Reading an antibody interface on an archaeal peptidase A2 domain

The surface this antibody covers is a patch of strands with exposed hydrophobic side chains, bordered by acidic loops and the edge of a helix. It belongs to an archaeal peptidase A2 domain-containing protein. All structures and outcomes here are computed, with each effect judged by comparing modelled interfaces and nothing measured.

Target: MSSFGIETMSESTTFDYIDNDPLVVVTLVNSVSNKKVNAYAYLDTGSDAVVVPRDLWLKLGLEMTHRSNVSAVGGIVTAWYTRINLEFLENKHRNIIAFYQDDGDVLIGRNILDKYSVTFDGRNSKLSIL

Starting antibody: VH: QVQLVQSGAEVKETGESLNISCKVSGNDDVTYYLSWVRQMPGNGLEWMGRINVYRGKPNYRPSFQGHVTISADKSTSTAYLQWRSLKASDTAMYYCARLYITQSRKTGLTEYFDIWGQGTMVTVSS VL: EIVMTQSPLTLPVTPGAPASISCRSSQSLVKSKGVNALDWYLQKPGQSPQLLIYLASKRFSGVPDRFSGSGSGTDFTLKISRVEAEDVGVYYCMQGRKLYDFGQGTRLEIK

A model of the two together, with the target as the first chain:
């Protein structure tokens, strides 16, 4: 038998950086309306969950109906959240907690990342995602 | 339906400044660049530069670096092409075009100019 | 920068006849996934350019199936199986591997 799995995993797993940043393209989905937006996202090991900025929150028609107190620099802050669906490299992630943020980029946090093996190759501006 | 609407035709003199615009309407996605493409009278297409409207990072063809400025305002989904001092050789049709970006395991990053503006004719007399 | 060379520069065609346009690049257009970063655009008289083919061979949405693209590496071909009057215009290939460069254009004419 040939080494089919080795070559396929290597070729299918490597992506160039976008704008010299370790960004990926994701599809954010409002699970109630099925409205979808394609967006750039950082793969952010420092975030526990997905973060969606205001512009995209509004484009998706997401509601600010749930809140939680979270620890941040300088103390406890109120964070608004909802549940969304997210599509990433042909994988569907359902019922994912997404936190609101006034501005910035979409962040893909560890609640998604821990399902993958991710390598950041900064010298070659490449991501590997298994 | 997504549209790219450019500012109107311009008649200018050598040495004047100019700012032309390209607005994206009807688009919910933010995974695109806007590019400026020049077409001099009787000639082909020439890519000048692009900008990621959402992230604000321009890239230029080296021959245009320093001769024009490309900028964007993400709050209005508008890109700009700017000259500080026009030359007669700047007489041309200027198109903006959306470079749409997709990503898959099979093809990696894929980019194509799927939507084009109507063009802005710039005429520069000496 | 990658030099894109088209031939012929002018292509007179009888209506209903096939047409073939060649595009050559000074460097390989193959990307990491084995795909070729080569597009074909049509600019009809008095109009903005429009996308026909991307990734060398994929027809864009709404493009008639009489248009097909082929080739790899440095040599690419656009074919029109049966030319119609509405196909008149200038055809450009464009490389997308290292920023963007257009070919000089091929003007398709009805003779």
């Amino acid at each position: 038998m040939s080494s089919f799995g080795i070559e396929t995993m290597s070729e299918s797993t490597t992506f160039d950086y976008i704008d010299n940043d370790p960004l990926v393209v994701v599809t954010l989905v409002n699970s109630v309306s099925n409205k979808k937006v394609n967006a750039y996202a950082y793969l952010d090991t420092g975030s526990d969950a997905v973060v969606v900025p205001r512009d995209l929150w509004l484009k998706l028609g997401l509601e600010m109906t749930h809140r939680s107190n979270v620890s941040a620099v300088g103390g406890i802050v109120t964070a608004w959240y909802t549940r969304i669906n997210l599509e990433f490299l042909e994988n569907k992630h359902r019922n994912i907690i997404a936190f609101y943020q006034d501005d910035g980029d979409v962040l893909i946090g560890r609640n998604i990342l821990d399902k993958y093996s991710v390598t950041f190759d900064g010298r070659n501006s490449k991501l590997s995602i298994l | 339906q997504v549209q790219l609407v450019q500012s109107g035709a311009e008649v200018k003199e050598t040495g004047e400044s100019l700012n032309i615009s390209c607005k994206v309407s009807g688009n919910d996605d933010v995974t695109y660049y806007l590019s400026w493409v020049r077409q001099m009278p009787g000639n082909g297409l020439e890519w000048m530069g692009r900008i990621n409207v959402y992230r604000g990072k321009p890239n230029y063809r080296p021959s245009f670096q320093g001769h024009v400025t490309i900028s964007a305002d993400k709050s209005t989904s508008t890109a700009y092409l700017q000259w500080r001092s026009l030359k007669a050789s700047d007489t041309a049709m200027y198109y903006c075009a959306r470079l749409y970006i997709t990503q898959s395991r099979k093809t990696g990053l894929t980019e194509y100019f799927d939507i084009w503006g109507q063009g802005t004719m710039v005429t520069v007399s000496s | 920068e990658i030099v894109m060379t088209q031939s012929p520069l002018t292509l007179p065609v009888t209506p209903g006849a096939p047409a073939s346009i060649s595009c050559r690049s000074s460097q390989s257009l193959v990307k990491s996934k084995g795909v070729n970063a080569l597009d074909w655009y049509l600019q009809k008289p008095g109009q903005s350019p429009q996308l026909l083919i991307y990734l060398a061979s994929k027809r864009f949405s709404g493009v008639p199936d009489r248009f097909s693209g082929s080739g790899s590496g440095t040599d690419f071909t656009l074919k029109i199986s049966r030319v119609e009057a509405e196909d008149v215009g200038v055809y450009y290939c464009m490389q997308g591997r290292k920023l963007y460069d257009f070919g000089q254009g091929t003007r398709l004419e009805i003779k």

Numbering runs sequentially along each chain. Antibody residues are marked heavy or light, and the others belong to the target. At the start, heavy CDR-H1 lies along Asn38 to Tyr40, CDR-H2 faces Asp19, Asp21 and Asp105, and CDR-H3 reaches across Phe15, Val25 and Leu89. Each design is made from the best so far, the incumbent, and compared with it.

What happens with heavy p.Tyr100Arg and p.Ser104Pro, both in CDR-H3?

Result: The design comes out behind in the prediction. Heavy Tyr100 hydrogen-bonds to Asn38, whereas arginine finds no lasting partner. Proline, like serine, only grazes Phe15 and Glu90. CDR-H1 also loses hydrogen bonds to Asn38 and Tyr40, so the cost may extend beyond the mutated loop.

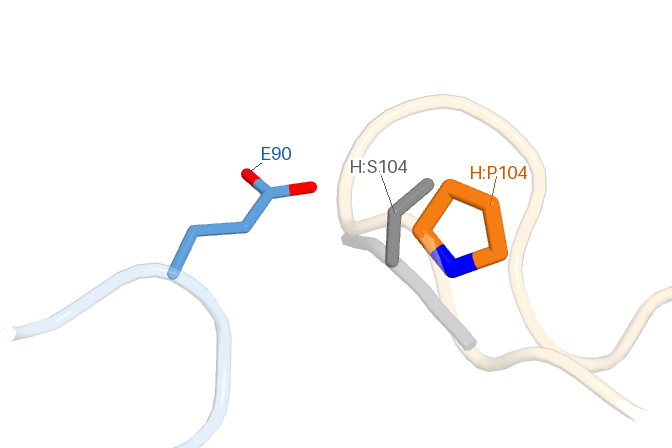
Heavy p.Ser104Pro near Glu90, with the old side chain gray, the new one orange and the target blue. Here and below, any dashes link polar atoms that lie close in one sampled model; the text goes by what most predictions agree on, which may be fewer bonds.

How does heavy p.Arg55His in CDR-H2 fare with heavy p.Gln103Ala in CDR-H3?

Result: The calculation strongly disfavors the pair. In the incumbent, heavy Arg55 forms salt bridges with Asp21 and Asp105, while heavy Gln103 rests against Phe15, Val24, Val25 and Leu89 and bonds to the Val25 backbone. Both replacements are shorter, and histidine is mostly uncharged. The variant has no reliable pose, so its contacts cannot be read.

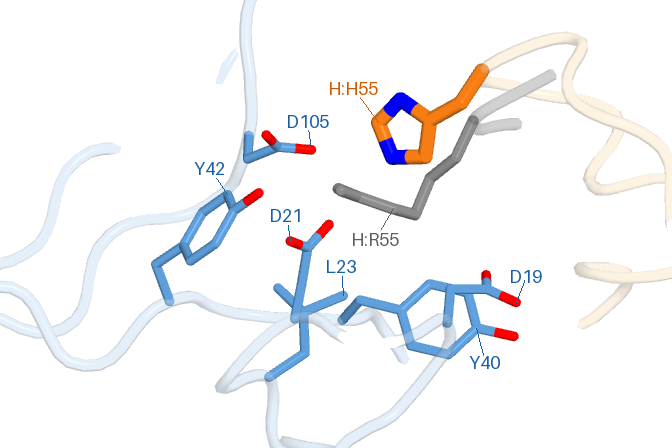
Heavy p.Arg55His laid onto the earlier pose, among Asp19, Asp21, Tyr42 and Asp105.

What does heavy p.Asn52Thr do in CDR-H2?

Result: It is predicted to strengthen binding and becomes the incumbent. Threonine keeps asparagine's hydrogen bond to Asp19. Nearby, heavy Tyr33 switches to bonding with the Asp19 backbone, and heavy Ile101 gains packing on Ile18. The branched side chain may settle the loops differently, though the contacts offer no clear explanation.

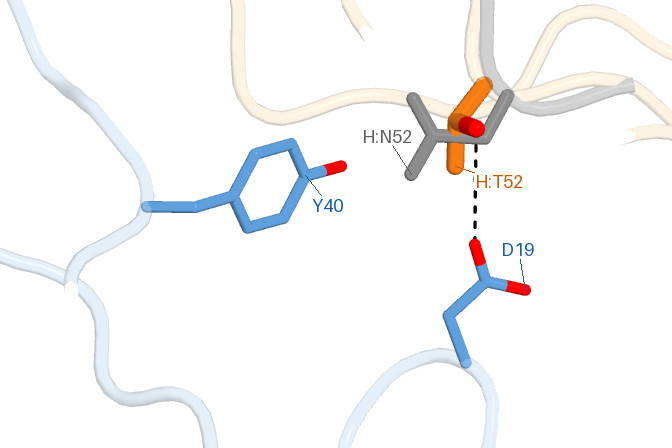
Heavy p.Asn52Thr beside Asp19 and Tyr40.

What follows from heavy p.Tyr33Asp in CDR-H1 together with light p.Lys33Gln in CDR-L1?

Result: This design comes out ahead in the prediction, and both mutations are carried forward. Heavy position 33 leaves Asp19 and hydrogen-bonds to Tyr40, while light position 33 trades the Ser12 backbone for that of Thr14.

The whole pose shifts. Heavy Arg50 now forms a salt bridge with Asp19, heavy Asn59 hydrogen-bonds to it, and heavy Tyr54 bonds to the Tyr40 backbone, as heavy Asp29 and Val30 lose bonds to Asn38. Removing the bulky tyrosine may let arginine reach Asp19, but neither mutation is tested alone.

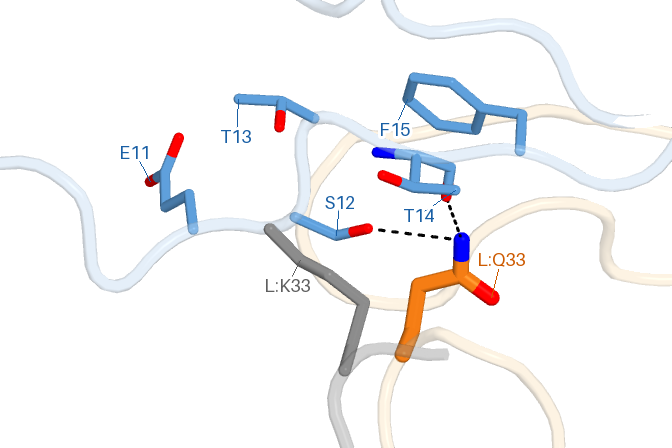
Light p.Lys33Gln beside the target stretch from Glu11 to Phe15.

Where do heavy p.Tyr32Ser in CDR-H1 and p.Arg105Ile in CDR-H3 leave the design?

Result: It falls behind in the prediction. Heavy Tyr32 lies against Leu56 and Lys59 on the helix, and the small serine hardly reaches Lys59. Isoleucine at heavy 105 still packs against Leu89 but cannot make arginine's hydrogen bonds to the Ser12 and Ile129 backbones. Either loss could matter.

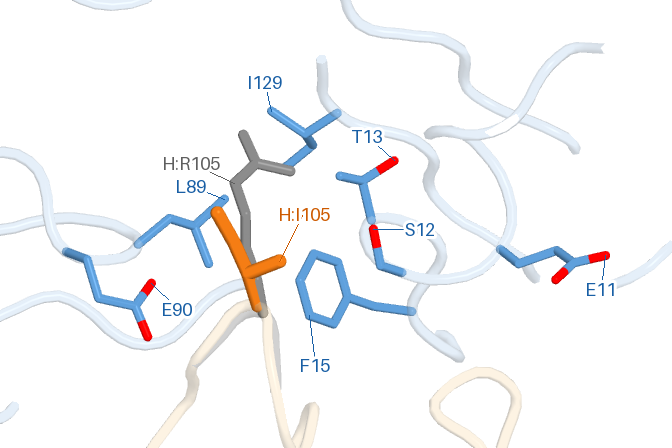
Heavy p.Arg105Ile among Ser12, Leu89, Glu90 and Ile129.

What about heavy p.Arg50Val in CDR-H2 with light p.Arg97Asp in CDR-L3?

Result: The pair is predicted to weaken binding greatly. Valine gives up heavy Arg50's salt bridge to Asp19 and its hydrogen bond to Tyr40. Light Arg97 pairs with Asp16, and the mutation puts a negative charge there instead. Both changes remove a positive partner from an acidic loop, which plausibly explains the size of the drop.

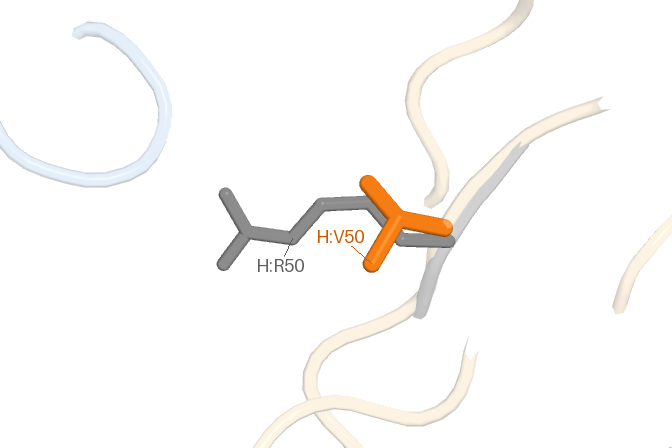
Heavy p.Arg50Val, with the old binder laid onto the new pose and no target residue close enough to draw.

How do heavy p.Asp33Glu in CDR-H1 and p.Tyr54Ile in CDR-H2 compare with the incumbent?

Result: The calculation disfavors them. The longer glutamate touches Tyr40 but loses aspartate's hydrogen bond. Isoleucine retains contact with Leu56 while giving up tyrosine's packing on Ala39 and its bond to the Tyr40 backbone. New hydrogen bonds elsewhere, including one from heavy Glu111 to Tyr40, apparently do not compensate.

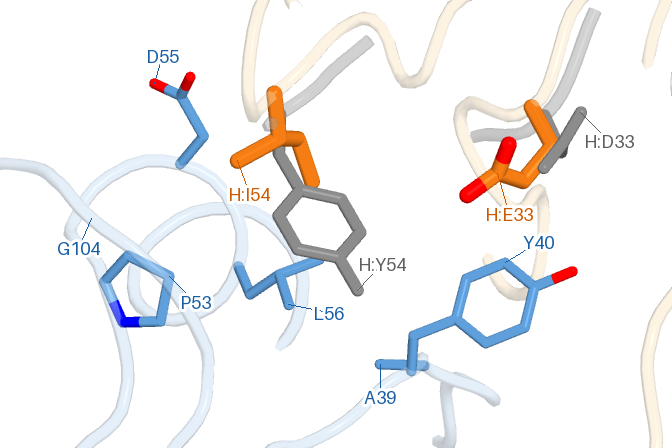
Heavy p.Tyr54Ile and p.Asp33Glu near Ala39, Tyr40, Asp55 and Leu56.

What is the effect of heavy p.Asp28Gln in CDR-H1 plus p.Arg105Thr in CDR-H3?

Result: Binding is predicted to weaken. Heavy Asp28 has no stable contact, and glutamine merely brushes Lys59. Threonine keeps Leu89 and adds a hydrogen bond to Glu90, but like isoleucine it misses the Ser12 and Ile129 backbones. Heavy Ile101 also loses its hold on Val25 and Asn38.

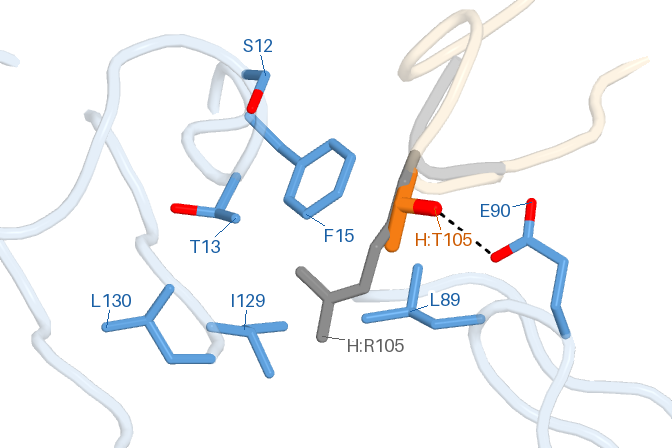
Heavy p.Arg105Thr near Ser12, Leu89, Glu90 and Ile129.

How does CDR-H2 respond to heavy p.Arg50Leu and p.Arg55Lys?

Result: The design comes out far behind in the prediction. Lysine preserves the salt bridge from heavy 55 to Asp105, but leucine, like valine, leaves Asp19 and Tyr40 without their arginine partner. The hydrogen bonds from heavy Tyr54 and Asn59 disappear too. Position 50 is therefore the likelier cause, though it is not isolated.

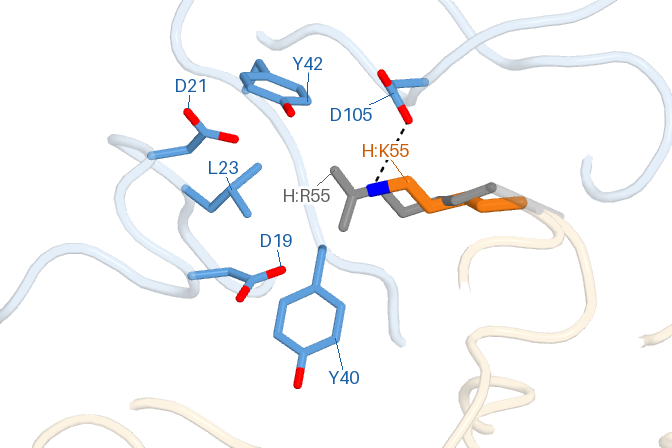
Heavy p.Arg55Lys among Asp19, Asp21, Tyr42 and Asp105.

What comes of heavy p.Asn59Arg, also in CDR-H2?

Result: The prediction is about level, and the incumbent stays. A hydrogen bond to Asp19 becomes a salt bridge with some packing. Heavy Arg50 already pairs with that aspartate, so another positive charge may add little.

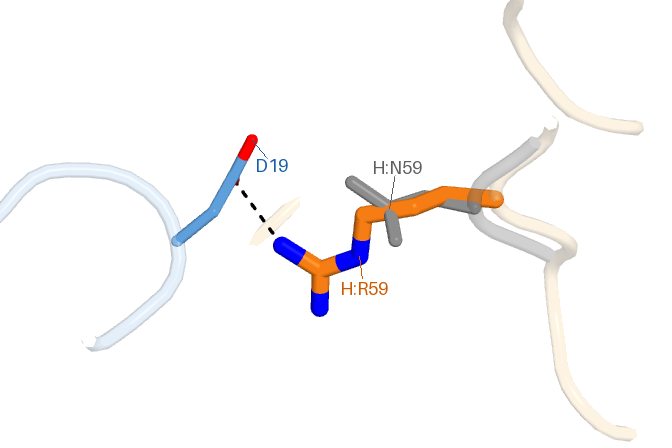
Heavy p.Asn59Arg beside Asp19.

How does the interface take heavy p.Arg50Lys in CDR-H2 with p.Arg105Asp in CDR-H3?

Result: The combination is disfavored by the calculation. Lysine keeps the charge yet holds neither Asp19 nor Tyr40, suggesting that arginine's reach and broad hydrogen-bonding tip matter. Aspartate at heavy 105 loses the backbone bonds and sits near the like-charged Glu90. Heavy Gln103 also slips from Phe15 and Val24 toward Val26 and Thr27.

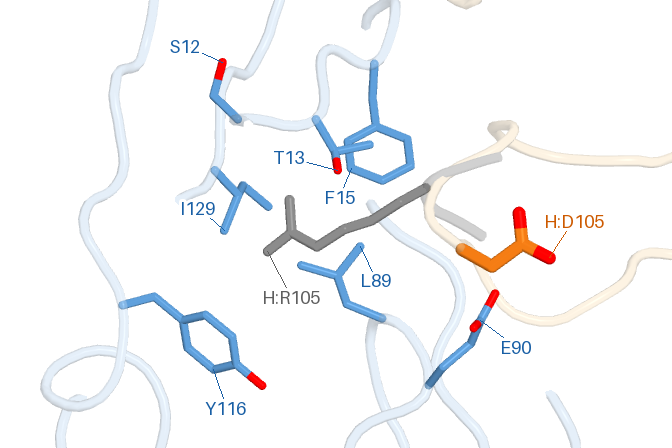
Heavy p.Arg105Asp near Ser12, Leu89, Glu90 and Ile129.

What does heavy p.Asp28Phe bring to CDR-H1?

Result: It comes out behind in the prediction. The ring, like the earlier glutamine, only skims Lys59. CDR-H1 gains some packing, but heavy Tyr54 and Asn59 lose their hydrogen bonds and framework heavy Lys74 leaves Asp55. Since aspartate has no steady contact to lose, the effect is probably indirect, perhaps through loop shape or charge.

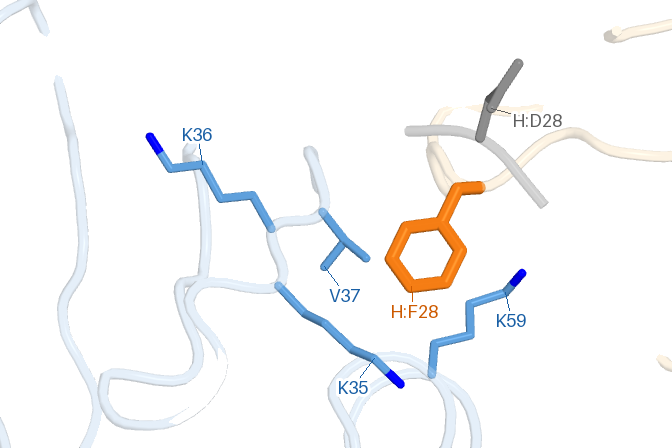
Heavy p.Asp28Phe near Lys35, Lys36, Val37 and Lys59, with the old binder laid onto the new pose.

What happens when heavy p.Ile101Val in CDR-H3 joins light p.Ser32Asp in CDR-L1?

Result: The calculation favors this design, and it becomes the incumbent. Valine loses contact with Val25 but keeps the Tyr40 packing and the backbone bond to Asn38. Light Ser32 hydrogen-bonds to Asp16 and Lys126, while aspartate forms a salt bridge with Lys126 at the price of sitting near Asp16. Heavy Thr31 and Tyr32 gain hydrogen bonds to Asn38 and Lys59. The credit cannot be divided between the mutations.

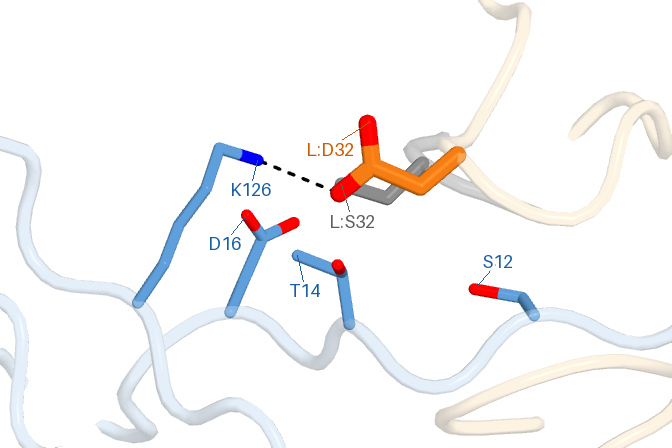
Light p.Ser32Asp near Ser12, Thr14, Asp16 and Lys126.

How does heavy p.Asp33Glu in CDR-H1 fare alongside p.Tyr54Ala in CDR-H2?

Result: Predicted binding weakens sharply. Glutamate again loses the bond to Tyr40 and now lies near the like-charged Asp19. Alanine gives up all of tyrosine's contacts with Ala39, Tyr40, Asp55 and Leu56, and heavy Tyr32 leaves Lys59. The drop exceeds that seen with isoleucine, consistent with a need for bulk at heavy 54, although the incumbents differ.

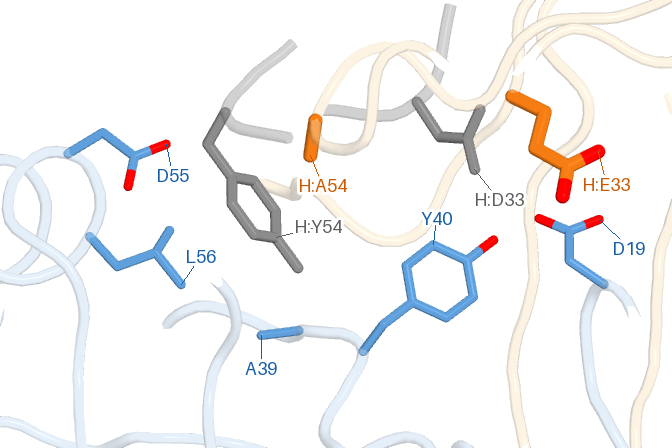
Heavy p.Tyr54Ala and p.Asp33Glu near Asp19, Ala39, Tyr40, Asp55 and Leu56.

The best design carries heavy p.Tyr33Asp, p.Asn52Thr and p.Ile101Val with light p.Ser32Asp and p.Lys33Gln. It comes out far ahead of the start in the prediction, with a confidently modelled interface.

Final antibody: VH: QVQLVQSGAEVKETGESLNISCKVSGNDDVTYDLSWVRQMPGNGLEWMGRITVYRGKPNYRPSFQGHVTISADKSTSTAYLQWRSLKASDTAMYYCARLYVTQSRKTGLTEYFDIWGQGTMVTVSS VL: EIVMTQSPLTLPVTPGAPASISCRSSQSLVKDQGVNALDWYLQKPGQSPQLLIYLASKRFSGVPDRFSGSGSGTDFTLKISRVEAEDVGVYYCMQGRKLYDFGQGTRLEIK

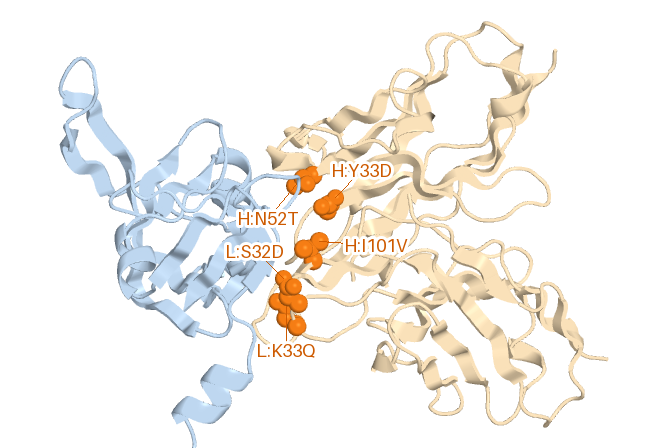
The final complex, with the target pale blue, the binder pale orange and side chains that differ from the start as orange spheres.

The predictions favor a binder that surrounds Tyr40 and supplies positive partners to the acidic loops. That means arginine at heavy 50 for Asp19 and Tyr40, a short hydrogen-bond acceptor at heavy 33, and small branched side chains at heavy 52 and 101. Positive residues at heavy 55 and light 97 meet Asp105 and Asp16, while aspartate at light 32 meets Lys126. Tyrosines at heavy 32 and 54 cover the helix, glutamine at heavy 103 lies on the hydrophobic strands, and arginine at heavy 105 reaches backbone groups beyond Leu89.

The calculations argue against replacing heavy Arg50 or Arg105, shrinking the helix-facing tyrosines, lengthening heavy Asp33 or putting phenylalanine at heavy 28. They also disfavor designs with an acid at heavy 105 or light 97, facing Glu90 or Asp16. Most of these preferences come from paired mutations, so they remain inferences about individual positions.